Reshaping a minibinder against a Spirosoma response regulator

The surface that the binder covered, on a response regulator from Spirosoma, was made of helices, a strand and the loops around them. It offered aromatic and aliphatic side chains to rest against, with serines and backbone groups available for hydrogen bonds.

The target sequence was: MKLTGHSISSRTASKPVRIFLVEDNEDQGTLIQKIVQQSLPNVQVIWARSPKEALVQLDAWTYQEWEIPKLILMDLYMPDRIDGLALLEYIKNMPFPLGQVPVVTFSSSDNSADILKTYELGASSYLKKPVDYDQWLLYFQTLGSYWLETVTLPANRYRL

The starting binder, 75 residues long, was: GKAARLVRKGMRKIRKNAKKLSKEDIREQMRELRVEVYKAAKEEEDPEEVEIPVAPLHPQIYKVEKILLAEKDKQ

Structure prediction before any mutation:
């Protein structure tokens, strides 16, 4: 019996892509985890149920850079707008690499002042929460198409 | 559309000046571009269309930002 000359490469890039979800509504957080499991099989959701839980997790990641999420999804009202804006500002002021993780906010609000304020604080996008399941599916399929592909590309040169 | 032209124009301007800008200046100019793009999209289109995570425009802005910041790390 003769061994072939081909070596099998290690799969260091096979780790799941992590998304950090900050959502205080239990039903919506559970729904998002279900949709991600169904639609985005290489994605792991880490779910904080409050800004306080989110801060604990973010602090832990400053010591675990290989565990840092590629995308943060956060509600704006948790329970009040000031809580979401404070968390967003905190994230975007964190040192590299956490401060550069794209943050997508979503809210039931379509108030232009809310939307503009999140962009001023550094949010990468703003989503209005849909009312029906098919729109939630579309959002997460679109999220996979646009955001996860973009955030998983190497940081070196992209073609512009 | 107007928003797409603003993205192209704004990103070209930031790229042209990137050597003179700090990393924090680049981040700030990208934030300002996102605000301008949102305002233009709202003025041009039905406000309901602005609600969607929209557009390939926002990931494109992030993609260019990531490239420029990585290039500053090499300087």
């Amino acid at each position: 019996m003769k061994l072939t000359g081909h070596s099998i490469s290690s799969r260091t890039a096979s780790k799941p892509v992590r998304i950090f979800l900050v959502e205080d509504n239990e039903d919506q957080g559970t729904l998002i985890q279900k949709i991600v499991q169904q639609s985005l099989p290489n994605v792991q959701v880490i779910w904080a149920r409050s800004p306080k839980e989110a801060l604990v997790q973010l602090d832990a990641w400053t010591y675990q850079e290989w565990e840092i999420p590629k995308l943060i999804l956060m509600d704006l009202y948790m329970p009040d707008r000031i809580d979401g804006l404070a968390l967003l500002e905190y994230i975007k002021n964190m040192p590299f690499p956490l401060g550069q993780v794209p943050v997508v906010t979503f809210s039931s609000s379509d108030n232009s002042a809310d939307i503009l304020k999140t962009y001023e604080l550094g949010a990468s996008s703003y989503l209005k929460k849909p009312v029906d399941y098919d729109q939630w599916l579309l959002y997460f399929q679109t999220l996979g198409s646009y955001w996860l592909e973009t955030v998983t590309l190497p940081a070196n040169r992209y073609r512009l | 559309g107007k928003a797409a032209r603003l993205v192209r124009k704004g990103m070209r301007k930031i790229r042209k000046n990137a050597k003179k800008l700090s990393k924090e200046d680049i981040r700030e100019q990208m934030r300002e571009l996102r605000v301008e793009v949102y305002k233009a999209a709202k003025e041009e289109e039905d406000p309901e269309e602005v609600e969607i995570p929209v557009a390939p425009l926002h990931p494109q802005i992030y993609k260019v930002e990531k490239i420029l910041l990585a290039e500053k790390d090499k300087q």

Every structure and outcome here was computed by a predictive model, and none was measured.

At the start, the binder's second helix laid R31, R34, V35, Y38, K39 and K42 along the target from S112 to S124. Its third helix set H58 against target Y119 and S125, and P56, P59 and Y62 around target Y146 and W147. Each round made substitutions in the best binder so far, which I will call the incumbent.

Round one changed Y to R at position 38 and E to L at position 51. In predicted binding, the variant fell far short of the incumbent. Binder Y38 had rested against target I115, L116 and Y119 and hydrogen-bonded to S112, while E51, in a binder loop, only grazed the target. The model could not place the variant reliably, but a charged arginine plausibly suited that hydrophobic patch poorly.

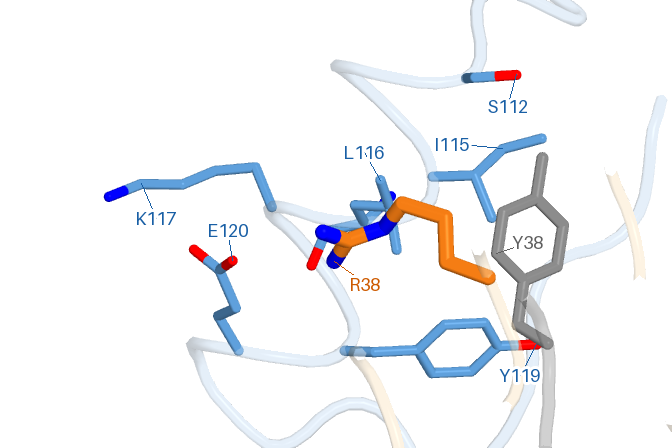
Y to R at position 38 is overlaid on the earlier pose, with the old side chain gray, the new one orange, and target residues including S112, I115, L116 and Y119 blue. The close-ups each come from a single predicted structure, whose polar contacts are dashed; some don't hold up in repeat predictions, and the text doesn't count them.

Round two changed P to R at position 56 and P to W at position 59. The pair appeared neutral for modelled binding and was not kept. Position 56 traded target Y146 for L143. The tryptophan retained target Y146 and W147 and also reached target L71, P102, V104, S124 and T150. Elsewhere, binder H58 lost its hydrogen bond to target S125, so gains and losses may have cancelled.

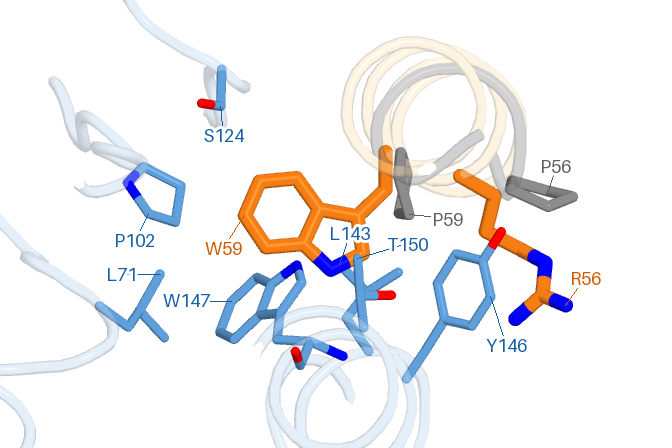
P to R at position 56 and P to W at position 59 appear with target P102, L143, Y146 and W147.

Round three changed H to M at position 58 and D to E at position 73. The outcome was a predicted gain in binding, and both were carried forward. Methionine, flexible and nonpolar, stayed against target Y119 and S125 without histidine's hydrogen bond. The longer glutamate reached target F96, where aspartate had found no steady partner, and binder R27 gained a hydrogen bond to the backbone of target G99. Either substitution could have been responsible.

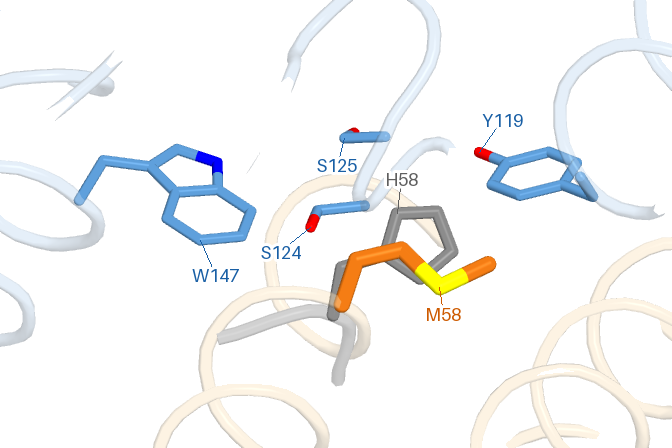
H to M at position 58 is shown beside target Y119, S124, S125 and W147.

Round four changed Y to L at position 38 and K to Y at position 66. Per the model, this probably lowered affinity sharply, and no dependable bound structure emerged. Leucine may have covered target I115, L116 and Y119 less well than a ring. Tyrosine may also have failed to replace the lysine's hydrogen bonds to the target backbone at T150, V151 and L153.

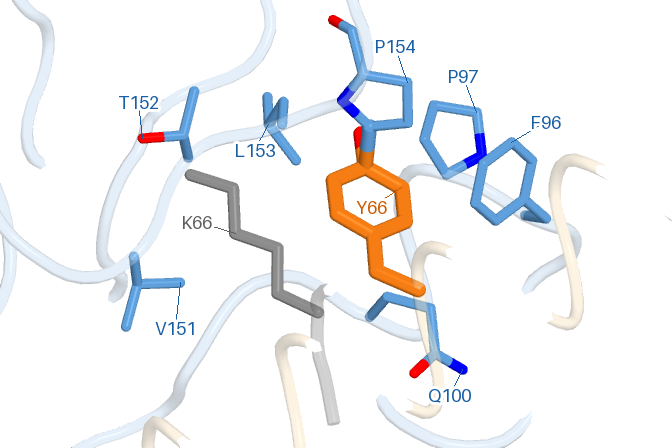
K to Y at position 66 is shown with target Q100, V151, T152 and L153.

Round five changed R to N at position 27 and R to S at position 34. The variant showed much poorer predicted binding. Binder R27 had hydrogen-bonded to the backbone of target K92 and G99, and binder R34 had lain against target Y119 and S124. The new arrangement was uncertain, though I suspect the shorter side chains lacked the reach.

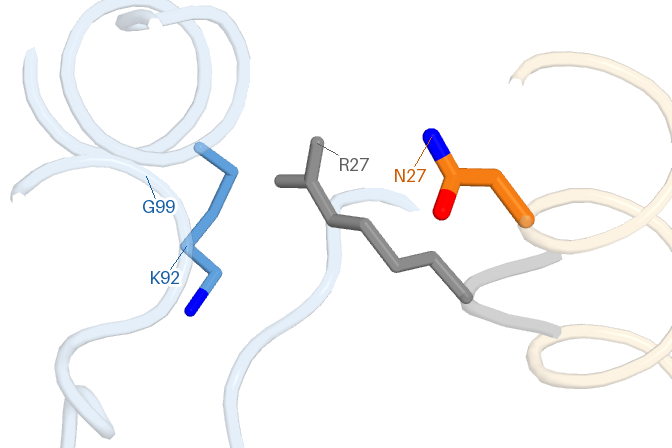
R to N at position 27 is overlaid on the earlier pose, near target K92 and G99.

Round six changed R to I at position 31 and L to H at position 69. Modelled binding badly underperformed the incumbent's. Binder R31 had touched target E120 and G122 and donated a hydrogen bond to the E120 backbone, which an isoleucine side chain cannot do. Binder L69 had leaned on target Q100. Neither replacement's contacts could be read with confidence.

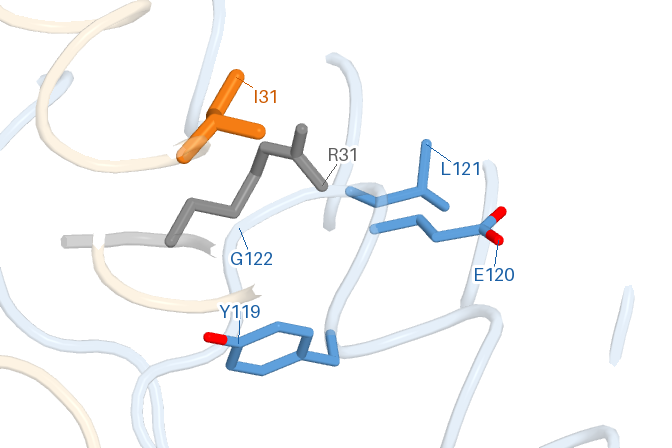
R to I at position 31 appears beside target Y119, E120, L121 and G122.

Round seven changed Y to F at position 62 and L to F at position 69. Together they appeared to leave predicted binding about the same, and the incumbent stayed. Binder F62 kept the tyrosine's contacts with target P102, W147, T150 and V151, suggesting that the hydroxyl was dispensable. Binder F69 met target Q100 as the leucine had.

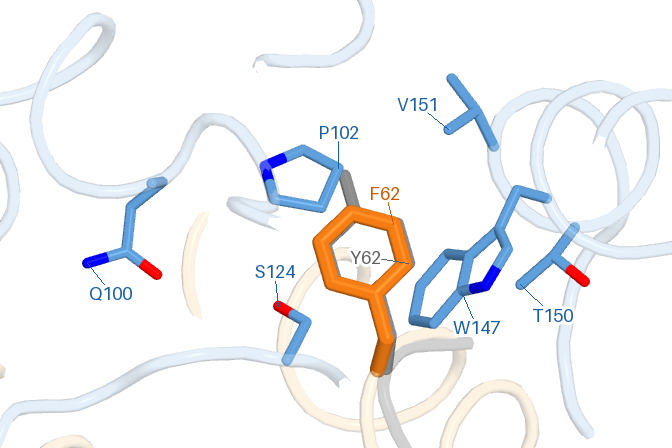
Y to F at position 62 is shown among target P102, W147, T150 and V151.

Round eight changed P to A at position 59 and Y to T at position 62. The result was a gain in computed binding, and this became the incumbent. Alanine kept target Y146 and W147, while threonine kept target P102, W147 and T150 but let go of V151. Those contacts did not explain the gain. Replacing a proline may have steadied the third helix, or a smaller side chain may have let it sit more comfortably.

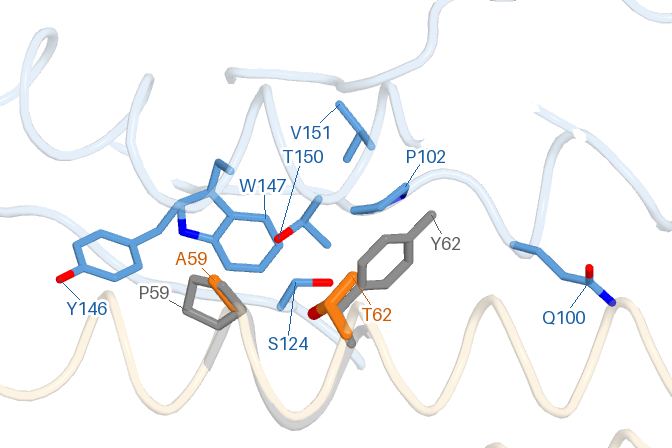
P to A at position 59 and Y to T at position 62 appear with target P102, Y146, W147 and T150.

Round nine changed I to E at position 52 and M to T at position 58. By the model's estimate, affinity probably dropped steeply. Threonine still met target Y119 and added a hydrogen bond to target S125, but may have filled the space less well than methionine. Loop position 52 had no steady target contact before or after, so any effect there was presumably indirect.

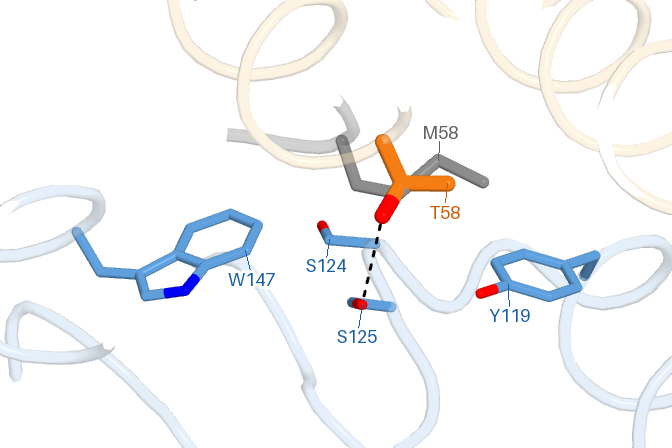
M to T at position 58 is shown with target Y119 and S125.

Round ten changed R to F at position 34 and V to A at position 54. The variant showed far weaker modelled binding and no trustworthy placement. Binder R34 had lain against target Y119 while hydrogen-bonding to the backbone of target S124, and phenylalanine offered no polar group for that role. Binder V54 had only brushed target Y119, making the arginine the likelier loss.

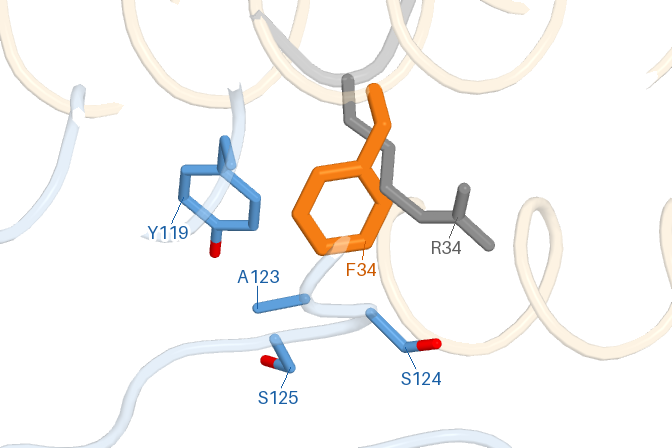
R to F at position 34 is overlaid on the earlier pose, beside target Y119, A123 and S124.

Round eleven changed R to F at position 31 and K to Q at position 42. Predicted binding trailed the incumbent's by a wide margin, and the bound geometry was unresolved. Binder R31 had contacted target E120 and G122, and binder K42 had hydrogen-bonded to target S112. Both substitutions removed a positive charge, which may have mattered most beside the acidic E120.

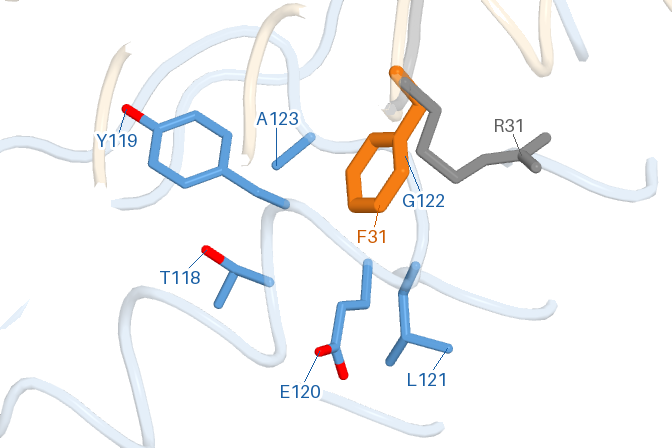
R to F at position 31 is overlaid on the earlier pose, near target Y119, E120 and G122.

Round twelve changed I to E at position 52 and M to L at position 58. The pair appeared to strongly disfavor binding in the model, which found no convincing way to seat it. Branched leucine may have fitted against target Y119 less readily than methionine. However, round nine shared the glutamate, so a disturbed binder loop could explain both results.

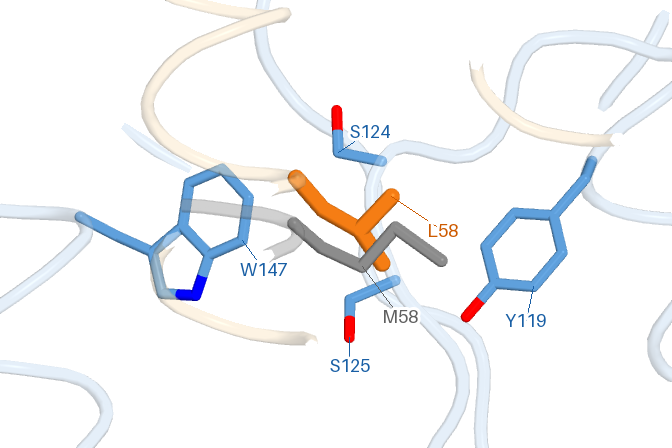
M to L at position 58 appears with target Y119, S125 and W147.

Round thirteen changed Y to V at position 38 and E to Y at position 48. The outcome was a large predicted loss of binding. Valine still touched target L116 and Y119 but no longer reached I115, consistent with that patch needing a larger side chain. Replacing binder E48 removed a negative charge near target D110, yet any relief from repulsion did not rescue the pair.

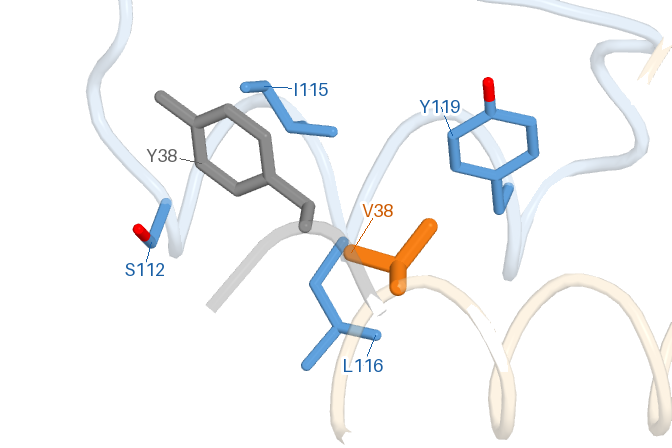
Y to V at position 38 is shown against target S112, I115, L116 and Y119.

Round fourteen changed M to E at position 58 and K to Y at position 63. According to the model, this probably cut affinity greatly. Glutamate kept contact with target Y119 and formed hydrogen bonds to it and to S125, while position 63 touched target T150 and L153 as before. The new bonds may not have repaid the cost of taking a carboxylate out of water.

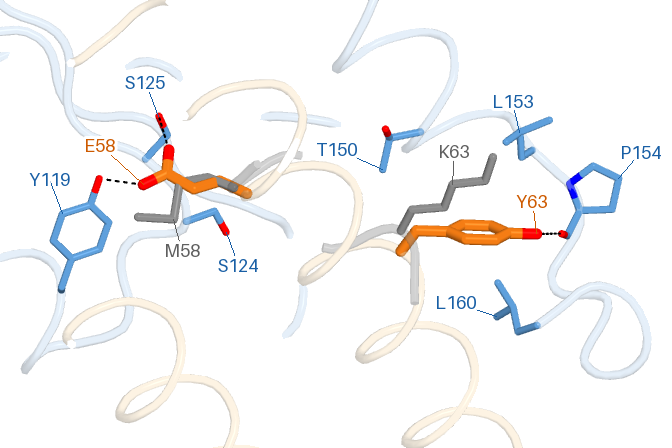
M to E at position 58 and K to Y at position 63 appear with target Y119, S125, T150 and L153.

Round fifteen changed R to L at position 34 and T to Y at position 62. The variant showed much poorer computed binding and could not be positioned with any certainty. Leucine lacked the arginine's means of hydrogen-bonding to the backbone of target S124. Tyrosine restored bulk where threonine had met target P102, W147 and T150, but earlier incumbents had accommodated it, so I suspect position 34 more.

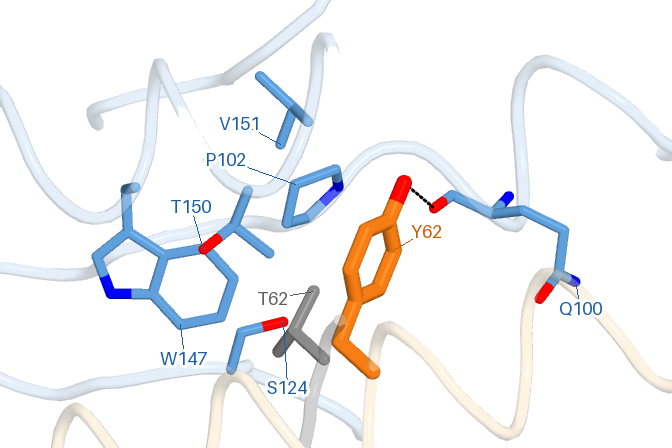
T to Y at position 62 is shown among target P102, S124, W147 and T150.

Round sixteen changed R to H at position 34 and E to G at position 51. The variant underperformed the incumbent in predicted binding. Histidine preserved the contacts with target Y119 and S124, including the backbone hydrogen bond, which perhaps limited the damage, although it is mostly uncharged. Glycine gave up glancing contacts with target L127 and K128 and may have loosened the binder's loop.

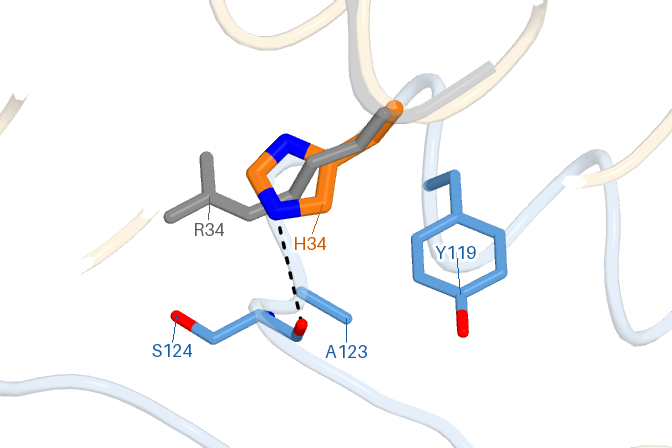
R to H at position 34 appears beside target Y119, A123 and S124.

Round seventeen changed M to Y at position 58 and L to W at position 69. The result was a heavy loss of modelled binding. Tyrosine kept target Y119 and added S125, and tryptophan kept target Q100. Elsewhere, binder R27 lost its hydrogen bond to target G99, and binder V35 lost touch with target E120, hinting that the bulkier rings shifted the binder.

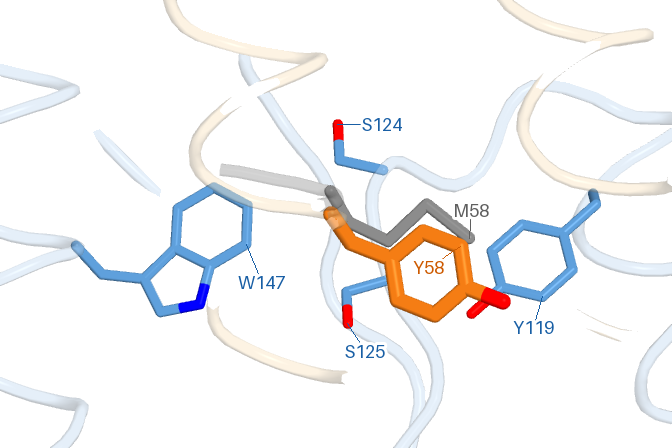
M to Y at position 58 is shown with target Y119, S124, S125 and W147.

Round eighteen changed Y to F at position 38 and K to Q at position 66. Per the model, this probably boosted affinity, and both were kept. Phenylalanine preserved the ring against target I115, L116 and Y119 and also touched S112. Glutamine exchanged the lysine's hydrogen bonds to the target backbone at T150 and V151 for one at Q100, and rested against target P102. The credit could not be divided between them.

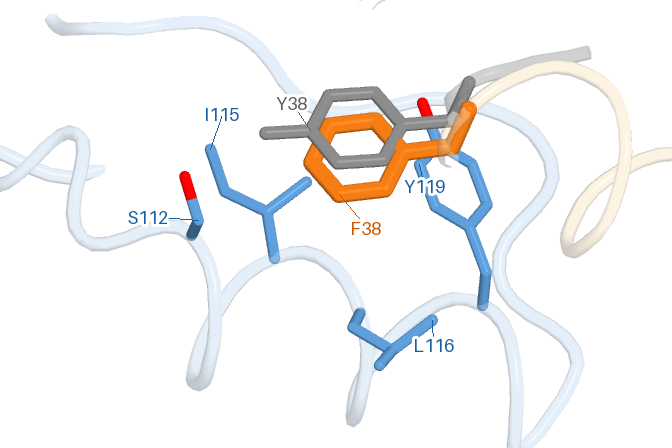
Y to F at position 38 appears against target S112, I115, L116 and Y119.

Round nineteen changed R to Y at position 31 and R to Q at position 34. The variant showed far poorer predicted binding. Tyrosine touched target Y119 and E120 but lost G122 and the hydrogen bond to the E120 backbone. Glutamine kept target Y119 and gained backbone hydrogen bonds at A123 and S124, while binder R27 lost its own to target K92 and G99. Hydrogen bonding alone, it seemed, could not replace the arginines' length and charge.

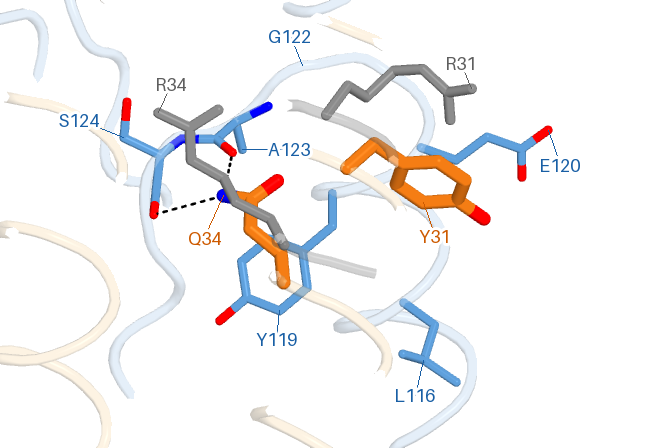
R to Y at position 31 and R to Q at position 34 appear with target Y119, E120, G122, A123 and S124.

The best design overall came from round eighteen and was predicted to bind far better than the start. It carried M58 and E73 from round three, A59 and T62 from round eight, and F38 and Q66 from round eighteen.

Its sequence was: GKAARLVRKGMRKIRKNAKKLSKEDIREQMRELRVEVFKAAKEEEDPEEVEIPVAPLMAQITKVEQILLAEKEKQ

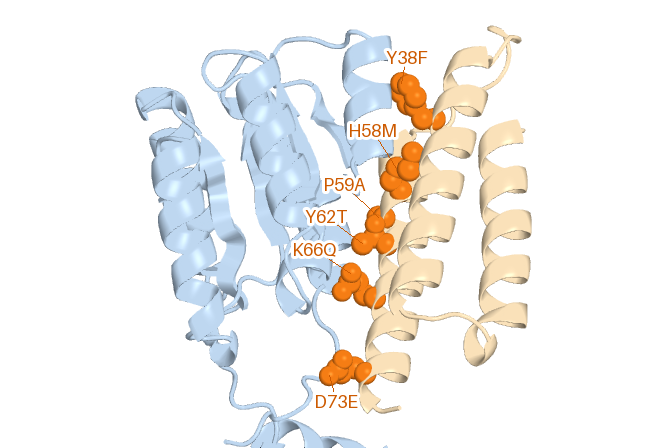
The final complex shows the target in pale blue, the binder in pale orange, and the side chains that differ from the start as orange spheres.

So what did this target want from a binder? Substitutions always came in pairs, so each preference is an inference. On the second helix, the predictions favored an aromatic ring at position 38, spanning target I115, L116 and Y119, with no need for a hydroxyl. They also favored arginines at positions 27, 31 and 34, reaching toward target G99, E120 and S124 respectively. Every variant that replaced one of those arginines fared worse.

On the third helix, the predictions favored flexible, nonpolar methionine at position 58 against target Y119, and small side chains at positions 59 and 62 against target Y146 and W147, although larger ones were tolerated there in some pairings. Farther along, they favored glutamine at position 66, hydrogen-bonding to the target backbone, and glutamate at position 73, long enough to reach target F96.

The predictions argued against aliphatic or charged replacements for the ring at position 38, against threonine, leucine, glutamate or tyrosine at position 58, and possibly against a negative charge at loop position 52. They also argued against choosing a side chain merely for an extra hydrogen bond, since several variants gained such bonds and still lost predicted affinity.